# A minibinder against a glycosyl hydrolase sugar-binding domain

We start with a 63-residue minibinder that lays a strand, a loop and two helices against its target, a glycosyl hydrolase family 2 sugar-binding domain-containing protein from Roseimaritima multifibrata. All structures and binding effects here are model predictions, and experiments might show something different.

The target sequence: MMERPSQTHSIRLRGPWQRSAGARFCSESSQRVQLPQQCLPSQSDDAAVTSQDLSSGSGAADGWDHCYRRSFNCPTGLQGSDRVDLVVQAIDHLVAIRLNDAIVWQVPADAQAGDARGVRVPITEQLQPHNQLDLQLRLPSPALPCLTGSISLEIVSSLS

The starting binder: PLGLYRYDFYFRDRSGRPRHGRVILEEEEDDDYDPENVLFYGNREAARDYDPDTLRVRRRRIQ

The predicted pose of the binder on its target:
């Protein structure tokens, strides 16, 4: 029983995302956002959000939903032993992740939506040449989320 | 909106040999690319063993 050496490459899915209110992405009402965000907790700045943008539009039973969407290219040159994982770290209130419109991760039914210290989702078999990634958040208040965490692809390959 | 972007890249491998290549990716205009990731997309084997100080990347929209 011998552990094989492996190598990991990380591709951060940063820069432009789009956000819309609600559990599912709505391109007609979306706005561009740069992730990760830089949010100062002592600055509850009214210029960043209006409560009317978040009100009844996210009207889920337990909170206010937001959907964040970004696309990415499938890593090239994947060999049969390679794995691609989606890694989401330090993003609070995450309740679901969709890849190409299919749910690939959901918060457990008995867990709180805000406990997203780290989520790793194997996605190798769901990749298409060009992919659409959606993050669904559910906040307990009408304020906009502040996403300071990281979303990345990790490509794990065997060295030999 | 998504477009097609051509990246041209240059680097030296660990033995000092000059190498170059290209890759075409479907991206937004303001995608925040990372040169190391461009090399990984374009030549995954080279991305494991190159001189990082020599890596240069140029991006151009082609569609």
């Amino acid at each position: 029983m011998m552990e094989r050496p492996s190598q990991t490459h990380s591709i951060r899915l940063r820069g432009p995302w789009q956000r819309s209110a609600g559990a599912r992405f709505c391109s007609e009402s979306s706005q561009r956002v740069q992730l990760p965000q830089q949010c100062l907790p002592s600055q509850s700045d009214d210029a960043a959000v209006t409560s009317q943008d978040l009100s009844s539009g996210s009207g889920a039973a337990d909170g206010w939903d937001h959907c964040y969407r970004r696309s990415f290219n499938c890593p090239t040159g994947l060999q049969g032993s390679d794995r691609v994982d989606l890694v989401v770290q330090a993003i609070d209130h995450l309740v679901a992740i969709r890849l190409n419109d299919a749910i690939v991760w959901q918060v457990p039914a008995d867990a709180q939506a805000g406990d997203a210290r780290g989520v790793r989702v194997p996605i190798t078999e769901q990749l298409q040449p060009h992919n659409q990634l959606d993050l669904q958040l559910r906040l307990p208040s009408p304020a906009l989320p502040c996403l300071t965490g990281s979303i990345s692809l990790e490509i794990v390959s065997s060295l030999s | 909106p998504l477009g097609l972007y051509r990246y041209d890249f240059y680097f030296r491998d660990r033995s000092g040999r000059p190498r170059h290549g290209r890759v075409i990716l479907e991206e937004e205009e303001d995608d925040d690319y990372d040169p190391e990731n461009v090399l990984f997309y374009g030549n995954r084997e080279a991305a494991r063993d190159y001189d990082p100080d020599t890596l240069r990347v140029r991006r151009r929209r082609i569609q």

The binder's second strand runs past target Asn73 and His130, and the acidic loop that follows meets target Arg14, Arg32 and Arg70. The first helix sets binder Phe40 and Tyr41 against target Ile11 and its neighbours, while the second extends binder Arg44 to target Asp82.

Every substitution is in the binder. We compare each mutant with the reference, the best design so far.

## E26R, E36T and Y41S

Together, E26R, E36T and Y41S are a probable, and severe, impairment. The model cannot place this mutant reliably. In the reference, binder Glu26 and Glu36 lie against target His130 and His9, respectively, while Tyr41 covers target Ile11, Asn73 and Pro75. Losing that ring could be costly, but we cannot separate the three effects.

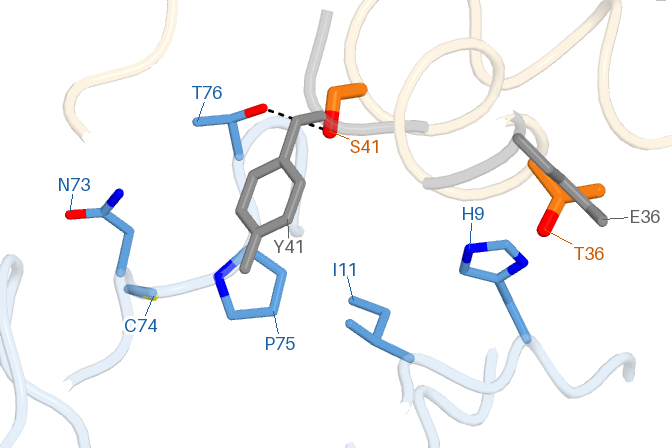
Y41S and E36T near target His9, Ile11, Asn73 and Pro75, with old side chains gray, new ones orange and target residues blue. Throughout, dashed lines are the polar contacts of just the one model drawn; the description keeps to bonds found in a majority of the models.

## E36M, N37A and R44F

The predicted effect of E36M, N37A and R44F on affinity is strongly detrimental. No dependable pose emerges. Three polar helix residues become nonpolar, removing the groups that link binder Asn37 to target His9 and binder Arg44 to target Gly77, Asp82 and Ser157. Any of the changes could contribute.

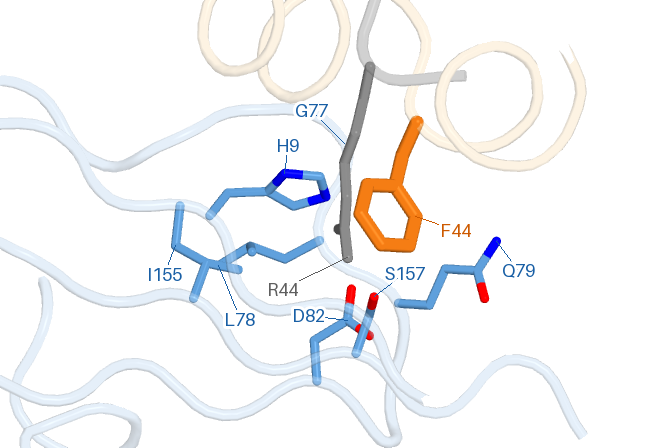
R44F near target Gly77, Asp82 and Ser157.

## E27K, D34S and F40Y

For E27K, D34S and F40Y, modelled binding is lower. Binder Tyr40 keeps the ring's contacts with target His9, Ile11 and Ile155. The other two positions lose only glancing contacts, though binder Asp32 also gives up its salt bridge to target Arg14. A less negative binder may suit this arginine-rich surface less well, but no single cause stands out.

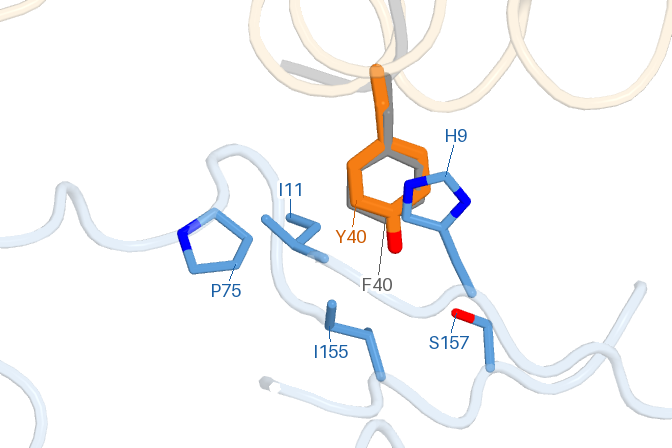
F40Y beside target His9, Ile11 and Ile155.

## N37E

The N37E mutant is predicted to underperform the reference. This first-helix position trades a hydrogen bond to target His9 for a salt bridge to target Arg70, still touching target Ile11. The binder shifts, and its Asp31 and Asp32 lose their salt bridges, although Asp34 gains one. The new pairing apparently does not repay the rearrangement.

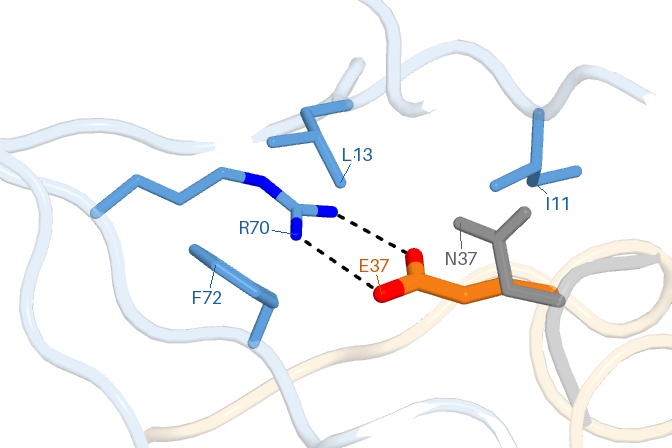
N37E near target Ile11 and Arg70, with the old binder laid onto the new pose.

## E26G

We class E26G as sharply affinity-lowering in the model. It leaves no convincing pose. Binder Glu26 hydrogen-bonds through its backbone to target Asn73 and His130 and rests against the histidine. Glycine removes that packing and may loosen the strand that presents those bonds.

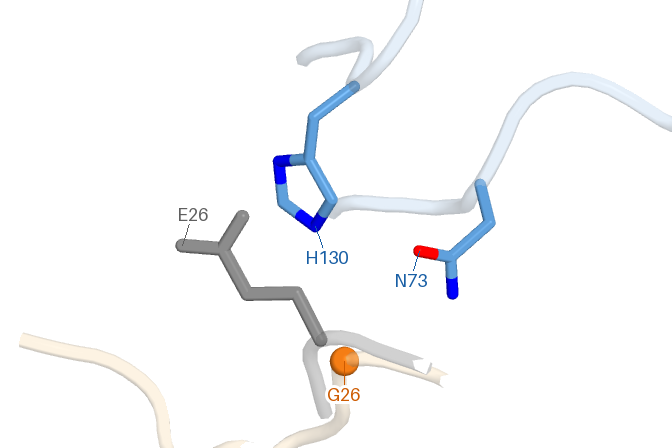
E26G near target Asn73 and His130, with the mutant laid onto the earlier design's pose.

## N37S

N37S greatly weakens predicted binding. The mutant's placement is uncertain. Serine is still polar, but it may be too short to reach target His9 and cover Ile11 as binder Asn37 does.

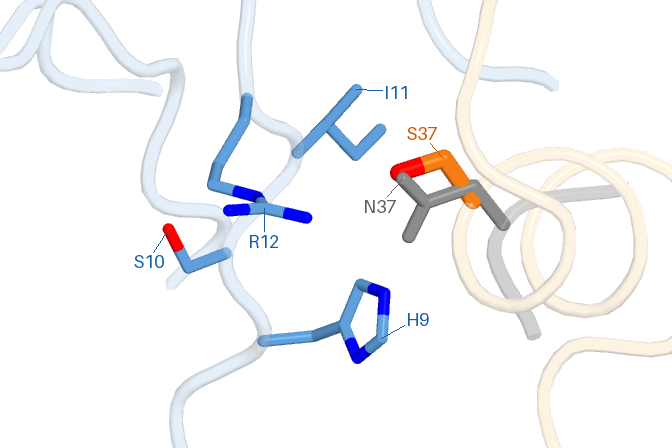
N37S near target His9 and Ile11.

## D30Q

D30Q is a probable major impairment. Again the model settles on no pose. In the binder's loop, Asp30 touches target Pro16 and pairs with target Arg32. Neutral glutamine cannot form that salt bridge, which suggests the charge matters in this starting arrangement.

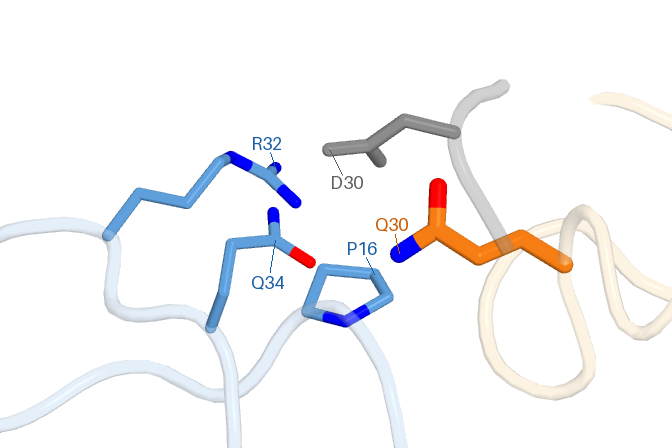
D30Q near target Pro16 and Arg32, with the mutant laid onto the earlier design's pose.

## L2N, D30M and N37M

The expected effect of L2N, D30M and N37M is very detrimental. With no trustworthy pose, we can only consider what is removed: a leucine against target His130, the charge facing target Arg32, and the amide bonded to target His9. The blame cannot be divided.

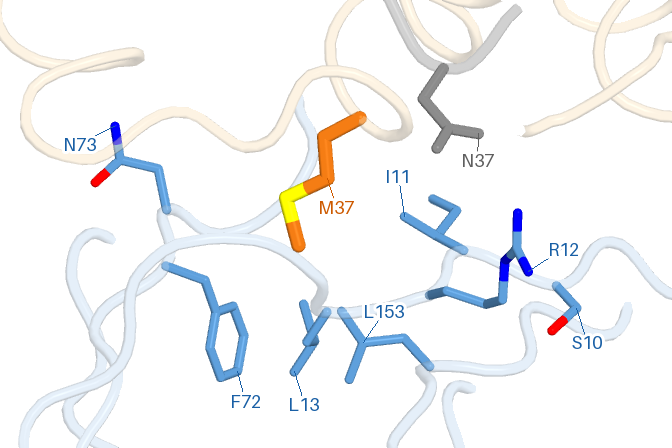
N37M near target Ile11, Arg12 and Phe72.

## L25Y, E26P and E28D

With L25Y, E26P and E28D, computed binding is lower. The binder adopts a different pose. Its position 25 leaves target Asn73 and only grazes Thr76, Pro26 makes no lasting contact, and Asp28 bonds to target Asn73 where Glu28 paired with target Arg32. Proline lacks a backbone NH and fits strands poorly, so it is one plausible contributor.

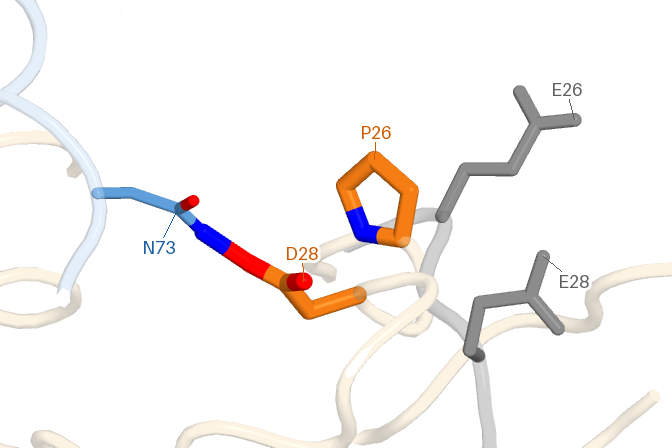
E28D and E26P near target Asn73, with the old binder laid onto the new pose.

## E27Y, D32F and N37E

The mutant carrying E27Y, D32F and N37E is predicted to outperform the reference. We carry all three forward. Binder Tyr27 packs against target Asn73 and His130, where glutamate only brushed Asn73. Binder Phe32 leaves target Arg14 for Gly15 and Pro16, a surface suited to a flat ring.

The pose shifts, binder Glu37 pairs with target Arg70, and binder Asp34 and Glu36 take over Arg14. N37E alone lowered predicted binding, so its neighbours evidently matter.

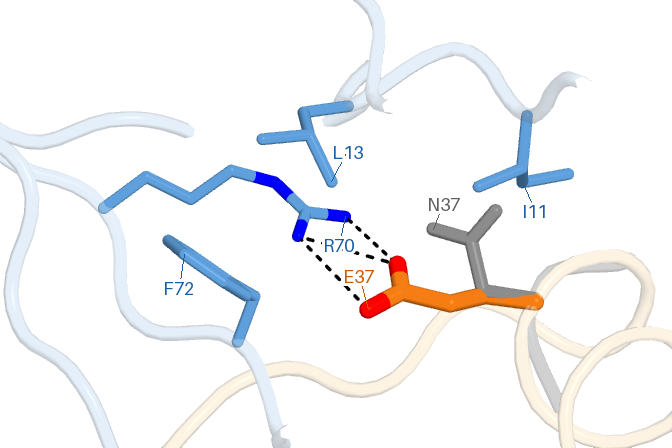
N37E near target Ile11 and Arg70, with the old binder laid onto the new pose.

## L25H

The prediction marks L25H as strongly affinity-lowering. No reliable pose remains. Binder Leu25, on the second strand, rests against target Asn73. A polar ring may fit there poorly or disturb the strand, though one contact hardly explains so large a loss.

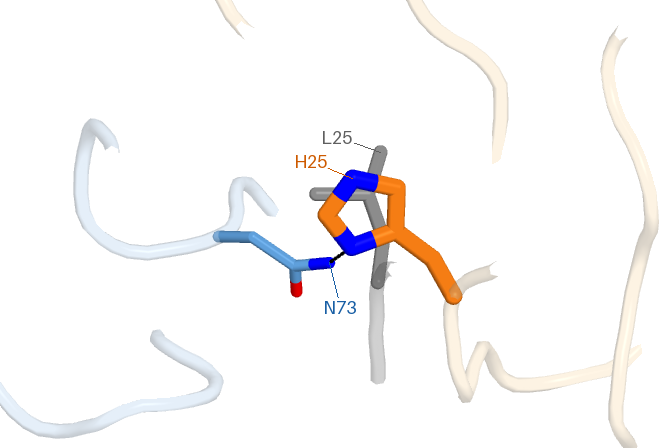
L25H beside target Asn73.

## F32D

F32D weakens modelled binding. Restoring the binder's original aspartate replaces packing on target Gly15 and Pro16 with a faint touch on the proline. This isolates one of the three accepted substitutions and indicates that the phenylalanine contributes.

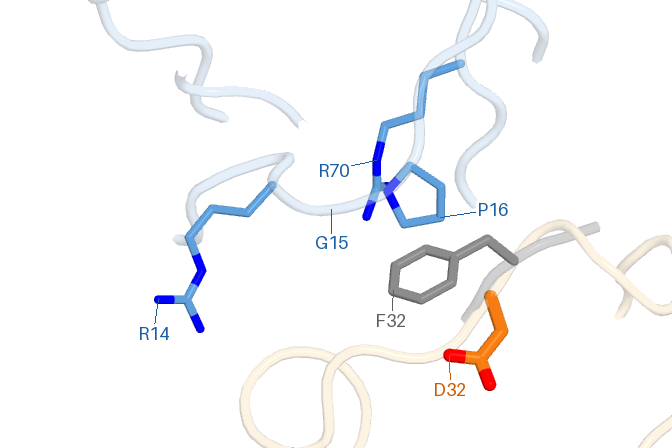
F32D near target Arg14, Gly15 and Pro16.

## E45I

E45I is a probable heavy impairment. In the current reference, Glu45 on the binder's second helix lies against target His9 and hydrogen-bonds to it. Isoleucine cannot make that bond and holds no steady contact, suggesting that this position needs polar reach.

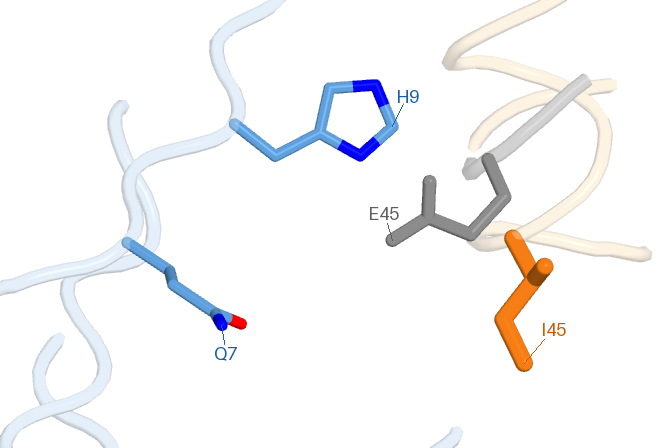
E45I near target Gln7 and His9.

## D31E

The predicted effect of D31E on affinity is beneficial. It becomes the reference. This binder loop residue keeps its hydrogen bonds to target Ser71 and His130 and now also packs against the histidine, probably thanks to the extra methylene. Binder Glu26 gains contact with target Pro129, and binder Tyr41 forms a bond between its backbone and that of target Thr76.

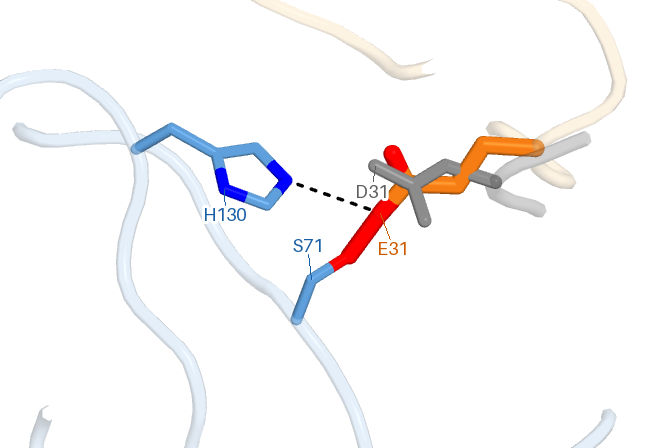
D31E beside target Ser71 and His130.

## E37Y

For E37Y, expected binding is far lower. The model finds no secure placement. Tyrosine removes the binder's salt bridge to target Arg70 and may crowd the space beside target Ile11.

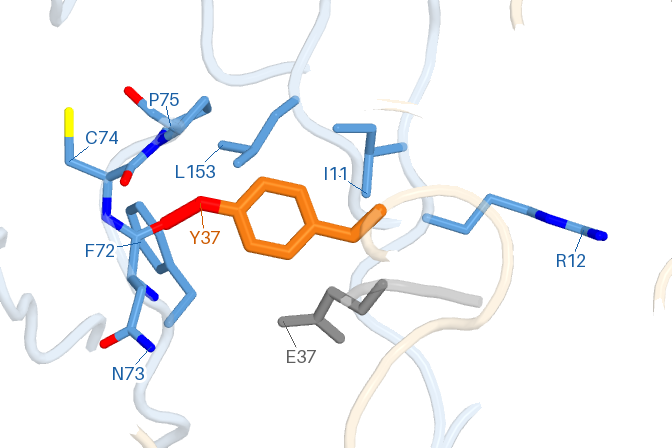
E37Y near target Ile11, Phe72 and Asn73.

## R44S

The R44S mutant falls far behind the reference in predicted binding. Binder Arg44 lies along target His9 and Ile155, bonds to the backbone of Thr76 and Gly77, and pairs with Asp82. Serine merely brushes the first two. Arginine's length and charged tip seem to serve both jobs, packing and polar bonding.

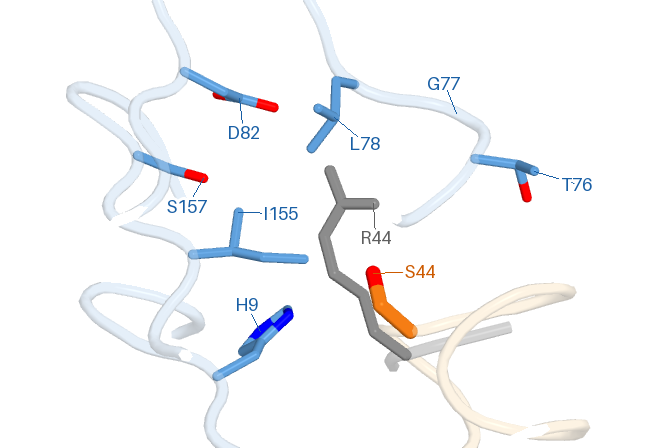
R44S near target His9, Thr76, Gly77, Asp82 and Ile155.

## E26Y

E26Y is computed to be affinity-enhancing. We keep it. Binder Tyr26 retains the backbone bond to target Asn73 and covers both target Pro129 and His130, where glutamate in the reference packs only on the proline. The broader ring contact seems to outweigh losses elsewhere, including binder Glu31's bond to target Ser71.

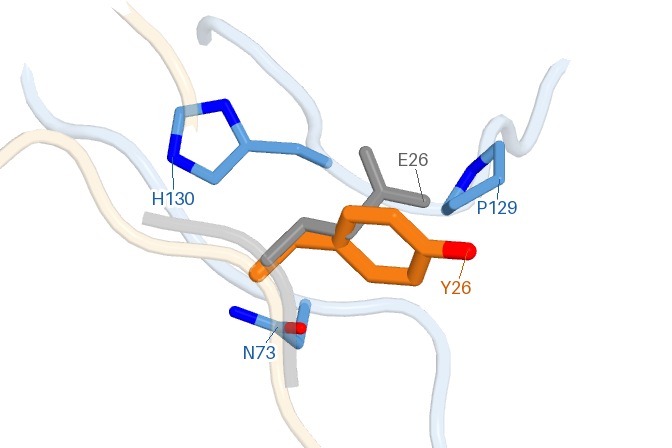
E26Y beside target Asn73, Pro129 and His130.

## F32L

F32L weakens predicted binding. Binder Leu32 still touches target Pro16 and reaches target Arg32, but leaves Gly15, and binder Glu36 loses contact with target Ile11. With aspartate also scoring below phenylalanine, the ring's flat shape appears to matter beyond its hydrophobicity.

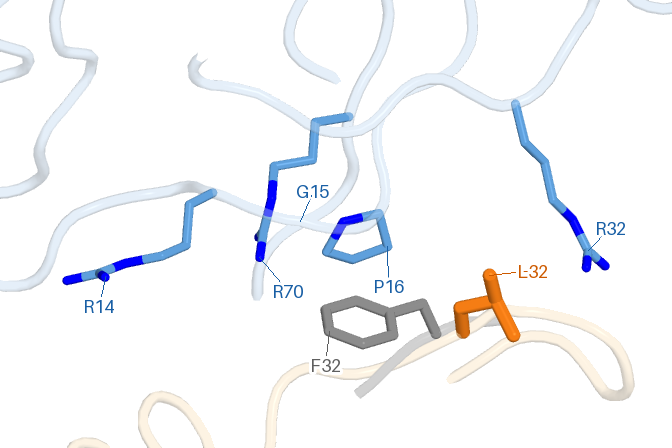
F32L near target Gly15, Pro16 and Arg32.

## What this target wants

The best design carries E26Y, E27Y, D31E, D32F and N37E. It is predicted to bind far better than the start, with a confidently modelled interface.

Its sequence: PLGLYRYDFYFRDRSGRPRHGRVILYYEEDEFYDPEEVLFYGNREAARDYDPDTLRVRRRRIQ

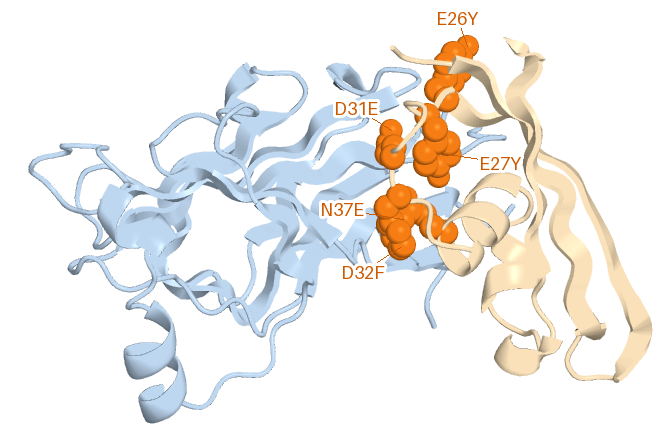
The whole final complex, with the target pale blue, the binder pale orange and side chains that differ from the start as orange spheres.

The predictions favor aromatic rings at binder position 26, over target Pro129 and His130, and at 32, over target Gly15 and Pro16. They favor keeping binder Leu25 against target Asn73. Binder Phe40 and Tyr41 remain central contacts, though neither was changed alone, and Tyr27's own contribution is unresolved.

Around these, the model prefers long polar side chains: binder Glu31 for target His130, Glu45 for target Gln7 and His9, and Arg44 for target Asp82 and the backbone at Thr76 and Gly77. Binder Glu37 suits target Arg70, but was accepted only alongside other substitutions.

The predictions argue against glycine at binder position 26, histidine at 25, aspartate or leucine at 32, and serine or tyrosine at 37. They also warn against stripping the charged groups from binder Arg44, Glu45 or, at least in the starting pose, Asp30.